Scientist: What is the target, and where does the antibody sit on it?

Colleague: It is a carbon storage regulator from Thalassoglobus. The modelled site covers several strands and an exposed loop, mixing charged and hydrophobic side chains.

Scientist: The target sequence is: MEEAHISEPPFVFSMLILTRVVGQSMLIEDVHLRLEYADDRSIIFSLEKLSGGRETKVRIQRHQIVDVCYNVKLQLISVEGQSAKLGLEHPPSVSIQRFEDESPQN

The starting antibody Fv is: VH: QVQLVQSGAEVKETGESLNISCKVSGNSFNERSISWVRQMPGNGLEWMGRINLLLSYTNYRPSFQGHVTISADKSTSTAYLQWRSLKASDTAMYYCARSQGVDLGVLIAFEAIAIWGQGTMVTVSS VL: EIVMTQSPLTLPVTPGAPASISCRSSQSLLNFFGYYDLDWYLQKPGQSPQLLIYLASNRFSGVPDRFSGSGSGTDFTLKISRVEAEDVGVYYCMQDYYYYDFGQGTRLEIK

Co-folded model of the target and the binder:
């Protein structure tokens, strides 16, 4: 007999530490997140799907954890000037990439 | 107060090129996306595409991909909709429209398409 | 593409009477933050569209409180509690979950 109610294993989520400077972006699957603002208390990200649709801005203060998309939890670890150190707790199957990775600019 | 002012009406022939403009005044041009919306005579509204001015990043409805080009000139605060070769079916009213923040709280601010240009009528005859 | 279906397509209304416009989407419009990506627009005769309602139920700045929006999932409704002469025009729902798709429009007429 197979149990349909067995929850996922305890290691369903991964943790990524990522640093972004104001103006830099990340891509969570098809969702583009750009760091718009940073100070020592908070950051603001803009979010939009690559396919288009409603644009959204999310303000993240210190000690806040925000679900941004695809069960990805984003938190602010620290801010130094225009640079924000971010923690992302995400399902292993969810792709997270730097949008401007070190490849040539388009 | 932000205003979108579009270029004047155009009368063109099939096969000609066309570039219509949408000048944004008021707040910072770069902070919000500009969309283009078509309204064919006697018909409803159809979103064509959007440009994100901070990233110079453009989204198109697939049916318009390759038929039109959306671009912007940040130095003049102007967005453009361009055809390389007009078709008679391009006869329509064209609106530019700008997103605006709609605040539901401190944590999350959504945007909505709220500010519209006056429209540019394009008539394409064979 | 998300198909947006409005009904009725033409709505004649006696001044002062209520009006109700239905909009149905071909898929759920629930976004990642628990809101519905459904907006309502009015295009008055000879004018550009104007935003009335955003995120299914929120009135845009300056919109009279006789306008209200409701709904969830795939079914949404715009209501006007008491129609006035200035409300004449075409009402569009629009989804902004993936791209943007407008409904075909509902022409409100005073009879």
């Amino acid at each position: 007999m197979e149990e349909a109610h067995i929850s996922e294993p305890p290691f369903v989520f991964s943790m990524l530490i990522l640093t972004r400077v104001v103006g830099q972006s990340m891509l969570i699957e098809d969702v583009h997140l750009r760091l718009e603002y940073a100070d020592d208390r908070s950051i603001i990200f803009s979010l939009e799907k690559l396919s288009g649709g409603r644009e959204t801005k999310v303000r993240i203060q210190r000690h806040q954890i925000v679900d941004v998309c695809y069960n990805v939890k984003l938190q602010l670890i620290s801010v130094e000037g225009q640079s924000a150190k971010l923690g992302l707790e995400h399902p292993p199957s969810v792709s997270i990439q730097r949008f401007e990775d070190e490849s040539p600019q388009n | 107060q932000v205003q979108l002012v579009q270029s004047g009406a155009e009368v063109k022939e099939t096969g000609e090129s066309l570039n219509i403009s949408c000048k944004v005044s008021g707040n910072s041009f770069n902070e919000r996306s500009i969309s283009w919306v078509r309204q064919m005579p006697g018909n409803g509204l159809e979103w064509m595409g959007r440009i994100n001015l901070l990233l110079s990043y453009t989204n198109y409805r697939p049916s318009f991909q390759g038929h039109v080009t959306i671009s912007a000139d940040k130095s003049t605060s102007t967005a453009y909709l361009q055809w390389r070769s007009l078709k008679a079916s391009d006869t329509a009213m064209y609106y530019c429209a700008r997103s605006q923040g709609v605040d539901l709280g401190v944590l999350i601010a959504f945007e909505a398409i709220a500010i519209w240009g006056q429209g540019t009528m394009v008539t394409v005859s064979s | 593409e998300i198909v947006m279906t409005q009904s009725p397509l033409t709505l004649p209304v006696t001044p002062g009477a209520p009006a109700s416009i239905s909009c149905r989407s071909s898929q759920s419009l629930l976004n990642f933050f628990g809101y519905y990506d459904l907006d309502w627009y009015l295009q008055k005769p000879g004018q550009s569209p104007q935003l009335l309602i955003y995120l299914a139920s929120n009135r845009f700045s300056g919109v009279p409180d006789r306008f209200s929006g409701s709904g969830s999932g795939t079914d949404f409704t715009l209501k006007i509690s008491r129609v006035e002469a200035e409300d004449v025009g075409v009402y569009y729902c629009m989804q902004d979950y993936y791209y943007y798709d407008f409904g075909q429009g509902t022409r409100l007429e005073i009879k």

Colleague: Numbering runs sequentially along each chain. HC and LC mark the antibody's heavy and light chains. Every structure and outcome here comes from computation, with no laboratory measurement behind it.

Scientist: What's the binding outcome of the first candidate, HC V106T with LC Y98A?

Colleague: A large predicted reduction. In the starting design, LC Y98 in CDR-L3 rests against target S51, while HC V106 in CDR-H3 makes no lasting contact. The candidate has no reliable pose, so neither change can be singled out.

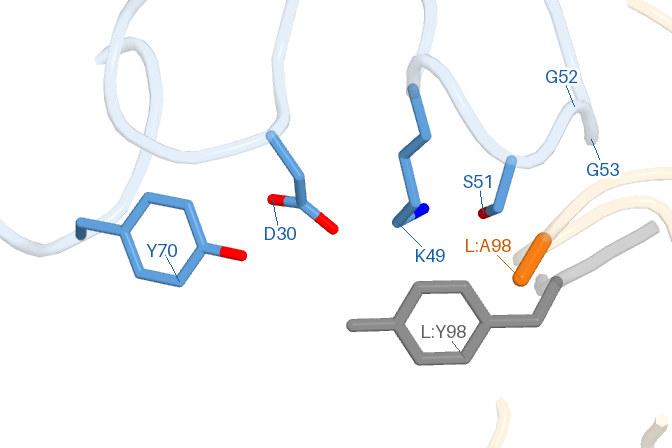
LC Y98A near target S51 and G52, with the old side chain gray, the new one orange and target residues blue. In every panel, a dashed line is a polar contact in that particular model; the discussion ignores those that don't recur across predictions.

Scientist: If we introduce LC F32Y and LC D37G in CDR-L1, should we expect the binder to improve?

Colleague: No, expect a steep decline. LC F32 lies against target K49, C69 and Y70, and LC D37 forms a salt bridge with target R54. The model cannot place this candidate confidently. Glycine removes the charge pairing, a plausible cause, though the added hydroxyl may also matter.

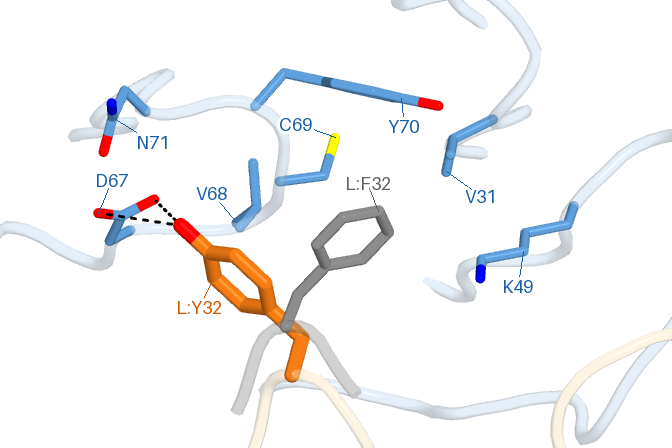
LC F32Y beside target K49, C69 and Y70.

Scientist: Say whether LC D37G with LC D39N hurts or helps.

Colleague: It hurts badly in the prediction. Both CDR-L1 aspartates pair with target R54, and neither replacement is charged. No dependable pose emerges, but I infer that the arginine needs acidic partners here.

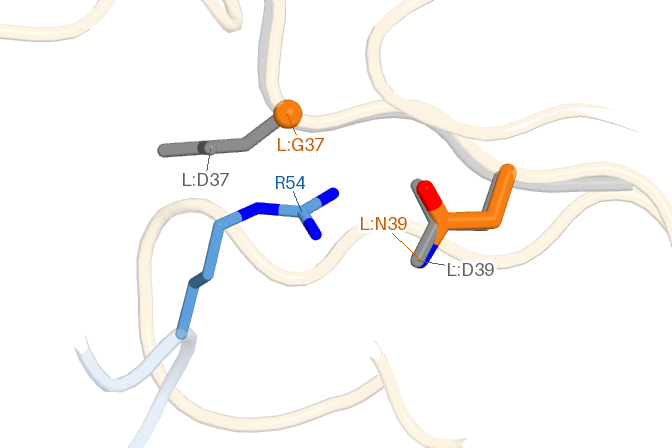
LC D37G and LC D39N around target R54.

Scientist: Does HC R50D with HC Y57S, both in CDR-H2, sacrifice binding strength?

Colleague: Yes, much of the predicted strength goes. HC R50 forms a salt bridge with target E48, touches G52 and E55, and hydrogen-bonds to the G53 backbone. HC Y57 covers target E48 and L50. The new pose is uncertain, but aspartate would face like charges, and serine offers little packing surface.

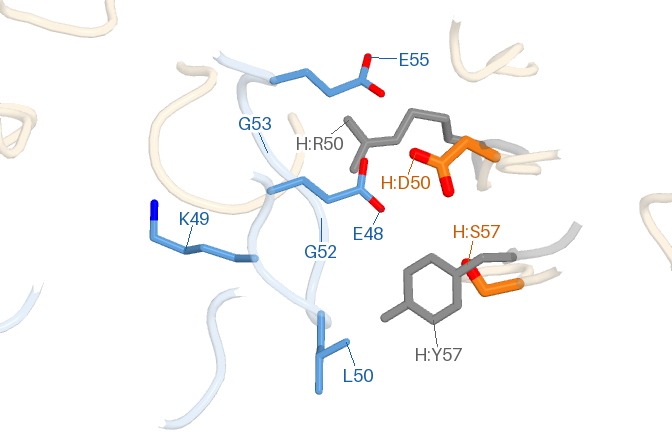
HC R50D and HC Y57S near target E48, L50 and E55.

Scientist: Assess whether HC R50G with LC Y99F damages binding.

Colleague: It does; predicted binding suffers greatly, with no trustworthy pose. LC Y99, against target S51, loses only a hydroxyl, whereas HC R50 loses its whole side chain. The arginine is the likelier cause, although it is never changed alone.

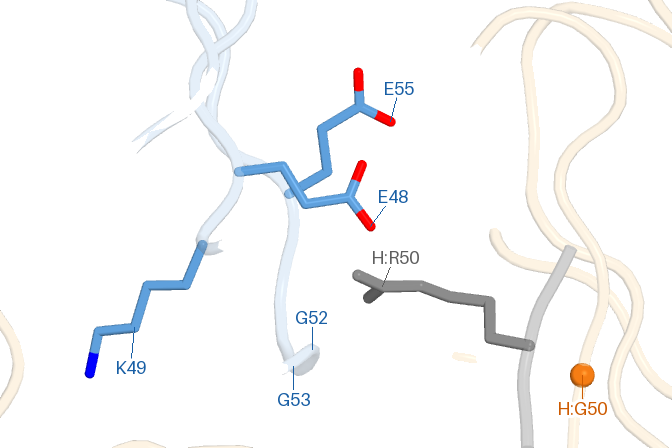
HC R50G near target E48, G53 and E55.

Scientist: Should LC F32K with LC F33V be avoided?

Colleague: Yes, predicted binding drops sharply. LC F33 sits on a largely hydrophobic patch formed by target L47, T56, V58 and V68, next to LC F32. The model settles on no pose. Valine probably covers too little of that patch, and lysine would bring positive charge near target K49.

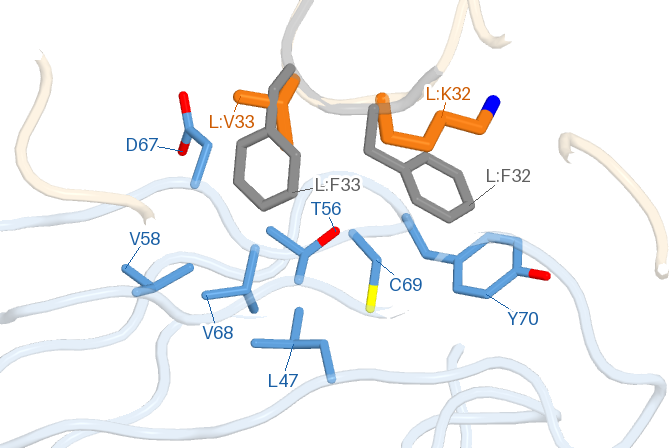
LC F32K and LC F33V near target L47, V58, V68 and Y70.

Scientist: What's the outcome of HC E111K with LC L55S?

Colleague: A large reduction is predicted. HC E111 in CDR-H3 makes backbone hydrogen bonds with target R54 and E55, despite sharing E55's charge. LC L55 in CDR-L2 leans on R54. Lysine might suit E55, but target R54 and K57 could repel it, and serine gives up packing. Without a reliable pose, that remains conjecture.

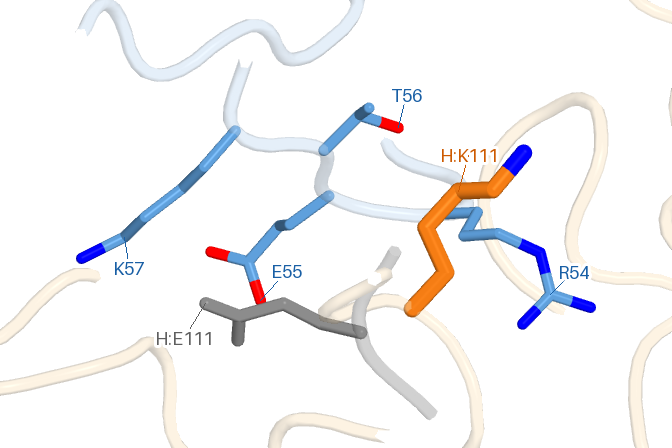
HC E111K beside target R54, E55 and K57.

Scientist: If we introduce LC D96A and LC Y98S in CDR-L3, should the binder improve?

Colleague: Yes, improvement is expected, and this becomes the running best. LC A96 gives up the salt bridge to target R54 but retains the backbone hydrogen bond and packing. LC S98 hydrogen-bonds to target S51, where tyrosine only made contact, and LC Y99 gains a backbone bond to S51. Perhaps the loops fit together better while the remaining aspartates satisfy R54.

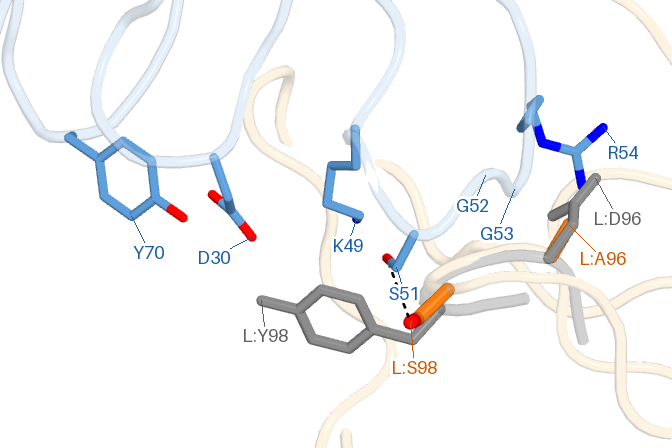
LC D96A and LC Y98S near target S51 and R54.

Scientist: On that running best, say whether HC N52Y with LC L55E hurts or helps.

Colleague: It hurts predicted binding. HC N52 in CDR-H2 hydrogen-bonds to target E55; tyrosine instead bonds to E48 and presses against E55. LC E55 adds a salt bridge to target R54, and HC E111 gains contact with target K57. These contacts look favorable and don't explain the decline.

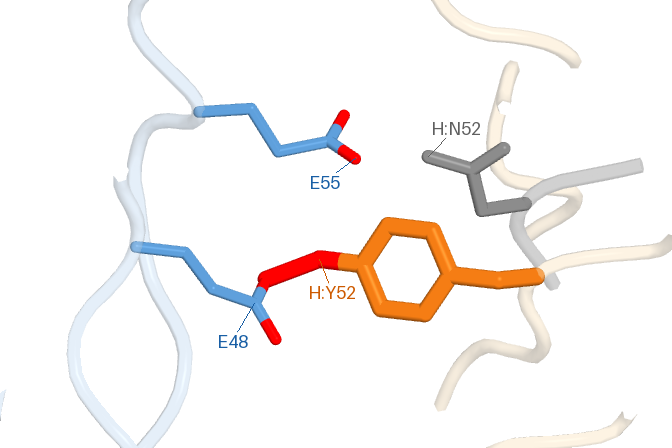
HC N52Y near target E48 and E55.

Scientist: Does HC I108L with HC F110Y, in CDR-H3, sacrifice strength?

Colleague: Yes, a great deal in the prediction. HC I108 only grazes target T56 and K57, whereas leucine reaches V58. Tyrosine keeps HC F110's contacts with target R54 and T56. Despite some new packing elsewhere, LC F33 loses target L47 and V58, and HC N59 loses its bond to the target L50 backbone. These conservative changes may disturb their neighbors' fit.

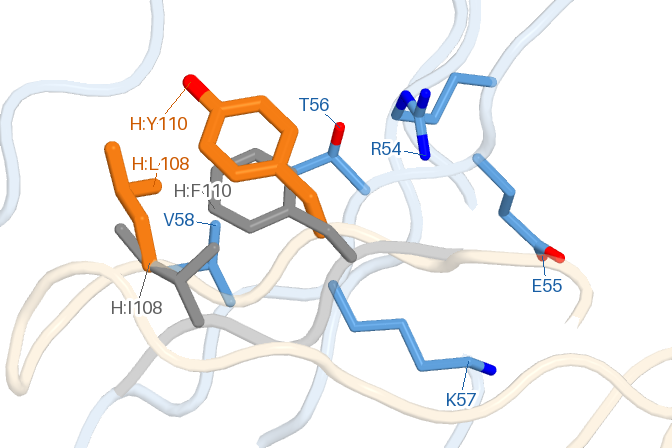
HC I108L and HC F110Y near target R54, T56 and V58.

Scientist: Assess whether HC L55M with HC A112V damages binding.

Colleague: It doesn't; predicted binding improves, and both changes join the running best. In CDR-H2, methionine lies against target R34 as leucine does. HC 112 in CDR-H3 just brushes target R54 either way. Flexible methionine may settle better on the strand, but the contacts show no clear cause.

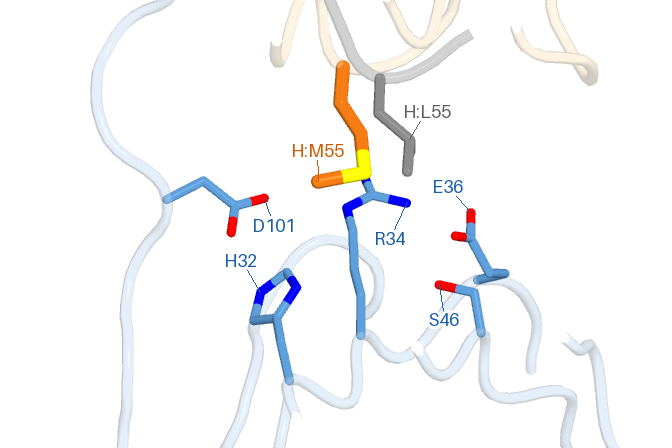
HC L55M near target H32, R34 and S46.

Scientist: Should HC L107G with HC E111Y be avoided?

Colleague: No, it boosts predicted binding, and we carry both forward. Glycine in CDR-H3 gives up packing against target R59 but keeps the backbone bond to it. HC Y111 preserves the backbone bonds to target R54 and E55 and lies across both E55 and K57, while LC L55 loses contact with R54. Removing an acid beside E55 may help, though the changes aren't separated.

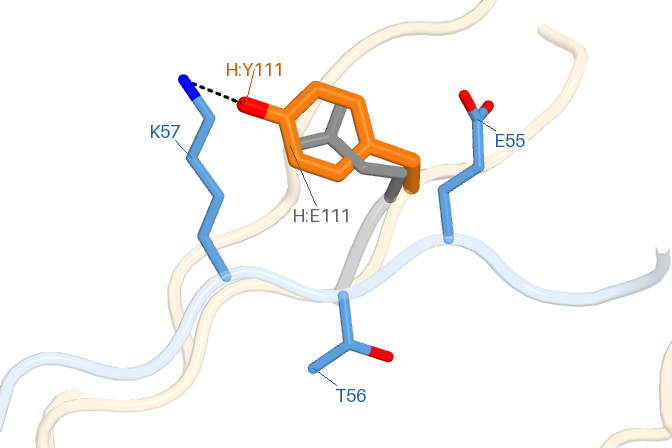
HC E111Y beside target E55, T56 and K57.

Scientist: What's the outcome of HC R32D with HC Y111L?

Colleague: No meaningful shift is predicted, so the running best stays. HC 32 in CDR-H1 has no persistent contact with either charge. Leucine reproduces HC Y111's backbone bonds and packing, although HC N52 loses a hydrogen bond to target E48. An aromatic ring seems unnecessary at HC 111.

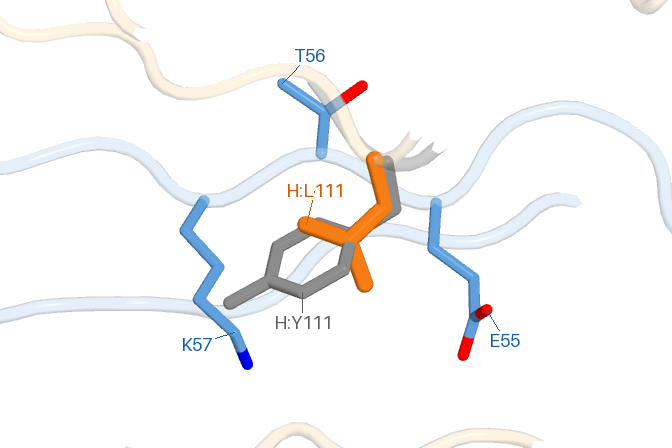
HC Y111L beside target E55, T56 and K57.

Scientist: If we introduce LC F32E and LC D37E, should we expect improvement?

Colleague: No, expect a decline. LC F32 now touches target V31, K49, C69 and Y70, but glutamate retains only C69. LC E37 preserves the salt bridge to target R54. Elsewhere, HC R50 loses its salt bridge to target E55, and HC L54 and LC F33 lose some packing. The missing ring is the likelier cause.

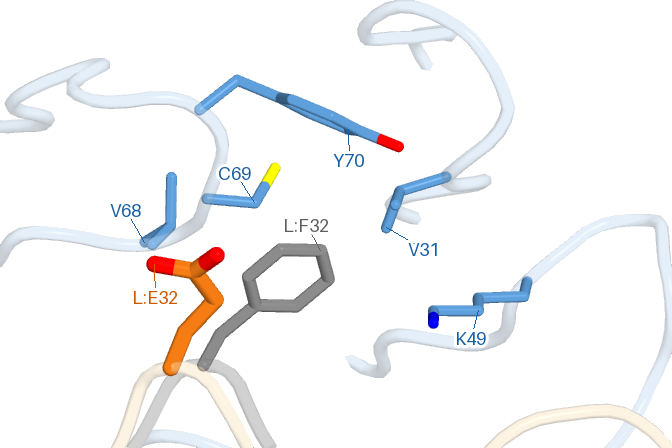
LC F32E near target V31, K49, C69 and Y70.

Scientist: Which design is best overall?

Colleague: The one carrying LC D96A and Y98S with HC L55M, L107G, E111Y and A112V. It has a confidently modelled interface and is predicted to bind far better than the start.

Its sequence is: VH: QVQLVQSGAEVKETGESLNISCKVSGNSFNERSISWVRQMPGNGLEWMGRINLLMSYTNYRPSFQGHVTISADKSTSTAYLQWRSLKASDTAMYYCARSQGVDLGVGIAFYVIAIWGQGTMVTVSS VL: EIVMTQSPLTLPVTPGAPASISCRSSQSLLNFFGYYDLDWYLQKPGQSPQLLIYLASNRFSGVPDRFSGSGSGTDFTLKISRVEAEDVGVYYCMQAYSYYDFGQGTRLEIK

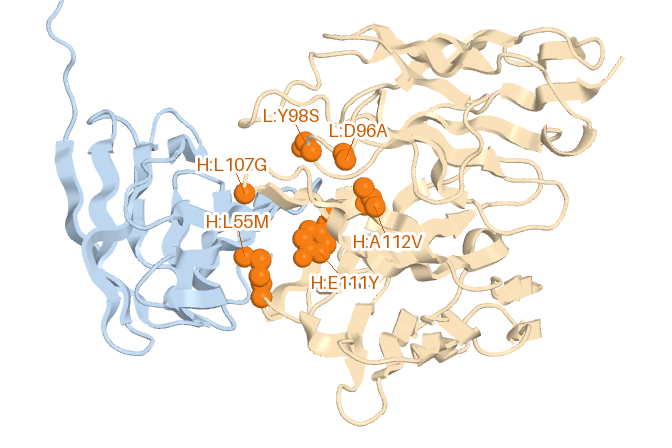
The final complex, with the target pale blue, the binder pale orange and the changed side chains as orange spheres.

Scientist: What does this target want from a binder?

Colleague: The changes come in pairs, so individual preferences are inferred. The predictions favor acids at LC 37 and 39 for target R54, arginine at HC 50 for target E48 and E55, and phenylalanines at LC 32 and 33 for the surface around target V58, V68 and Y70. CDR-H3 runs along target E55, K57 and R59 through backbone bonds, with an uncharged packing side chain favored at HC 111. Alanine at LC 96, serine at LC 98 and methionine at HC 55 also fit.

The predictions argue against stripping those key charges, replacing the CDR-L1 phenylalanines with small or charged residues, or altering HC I108 and F110 together. They also give no reason to crowd more acids around target R54.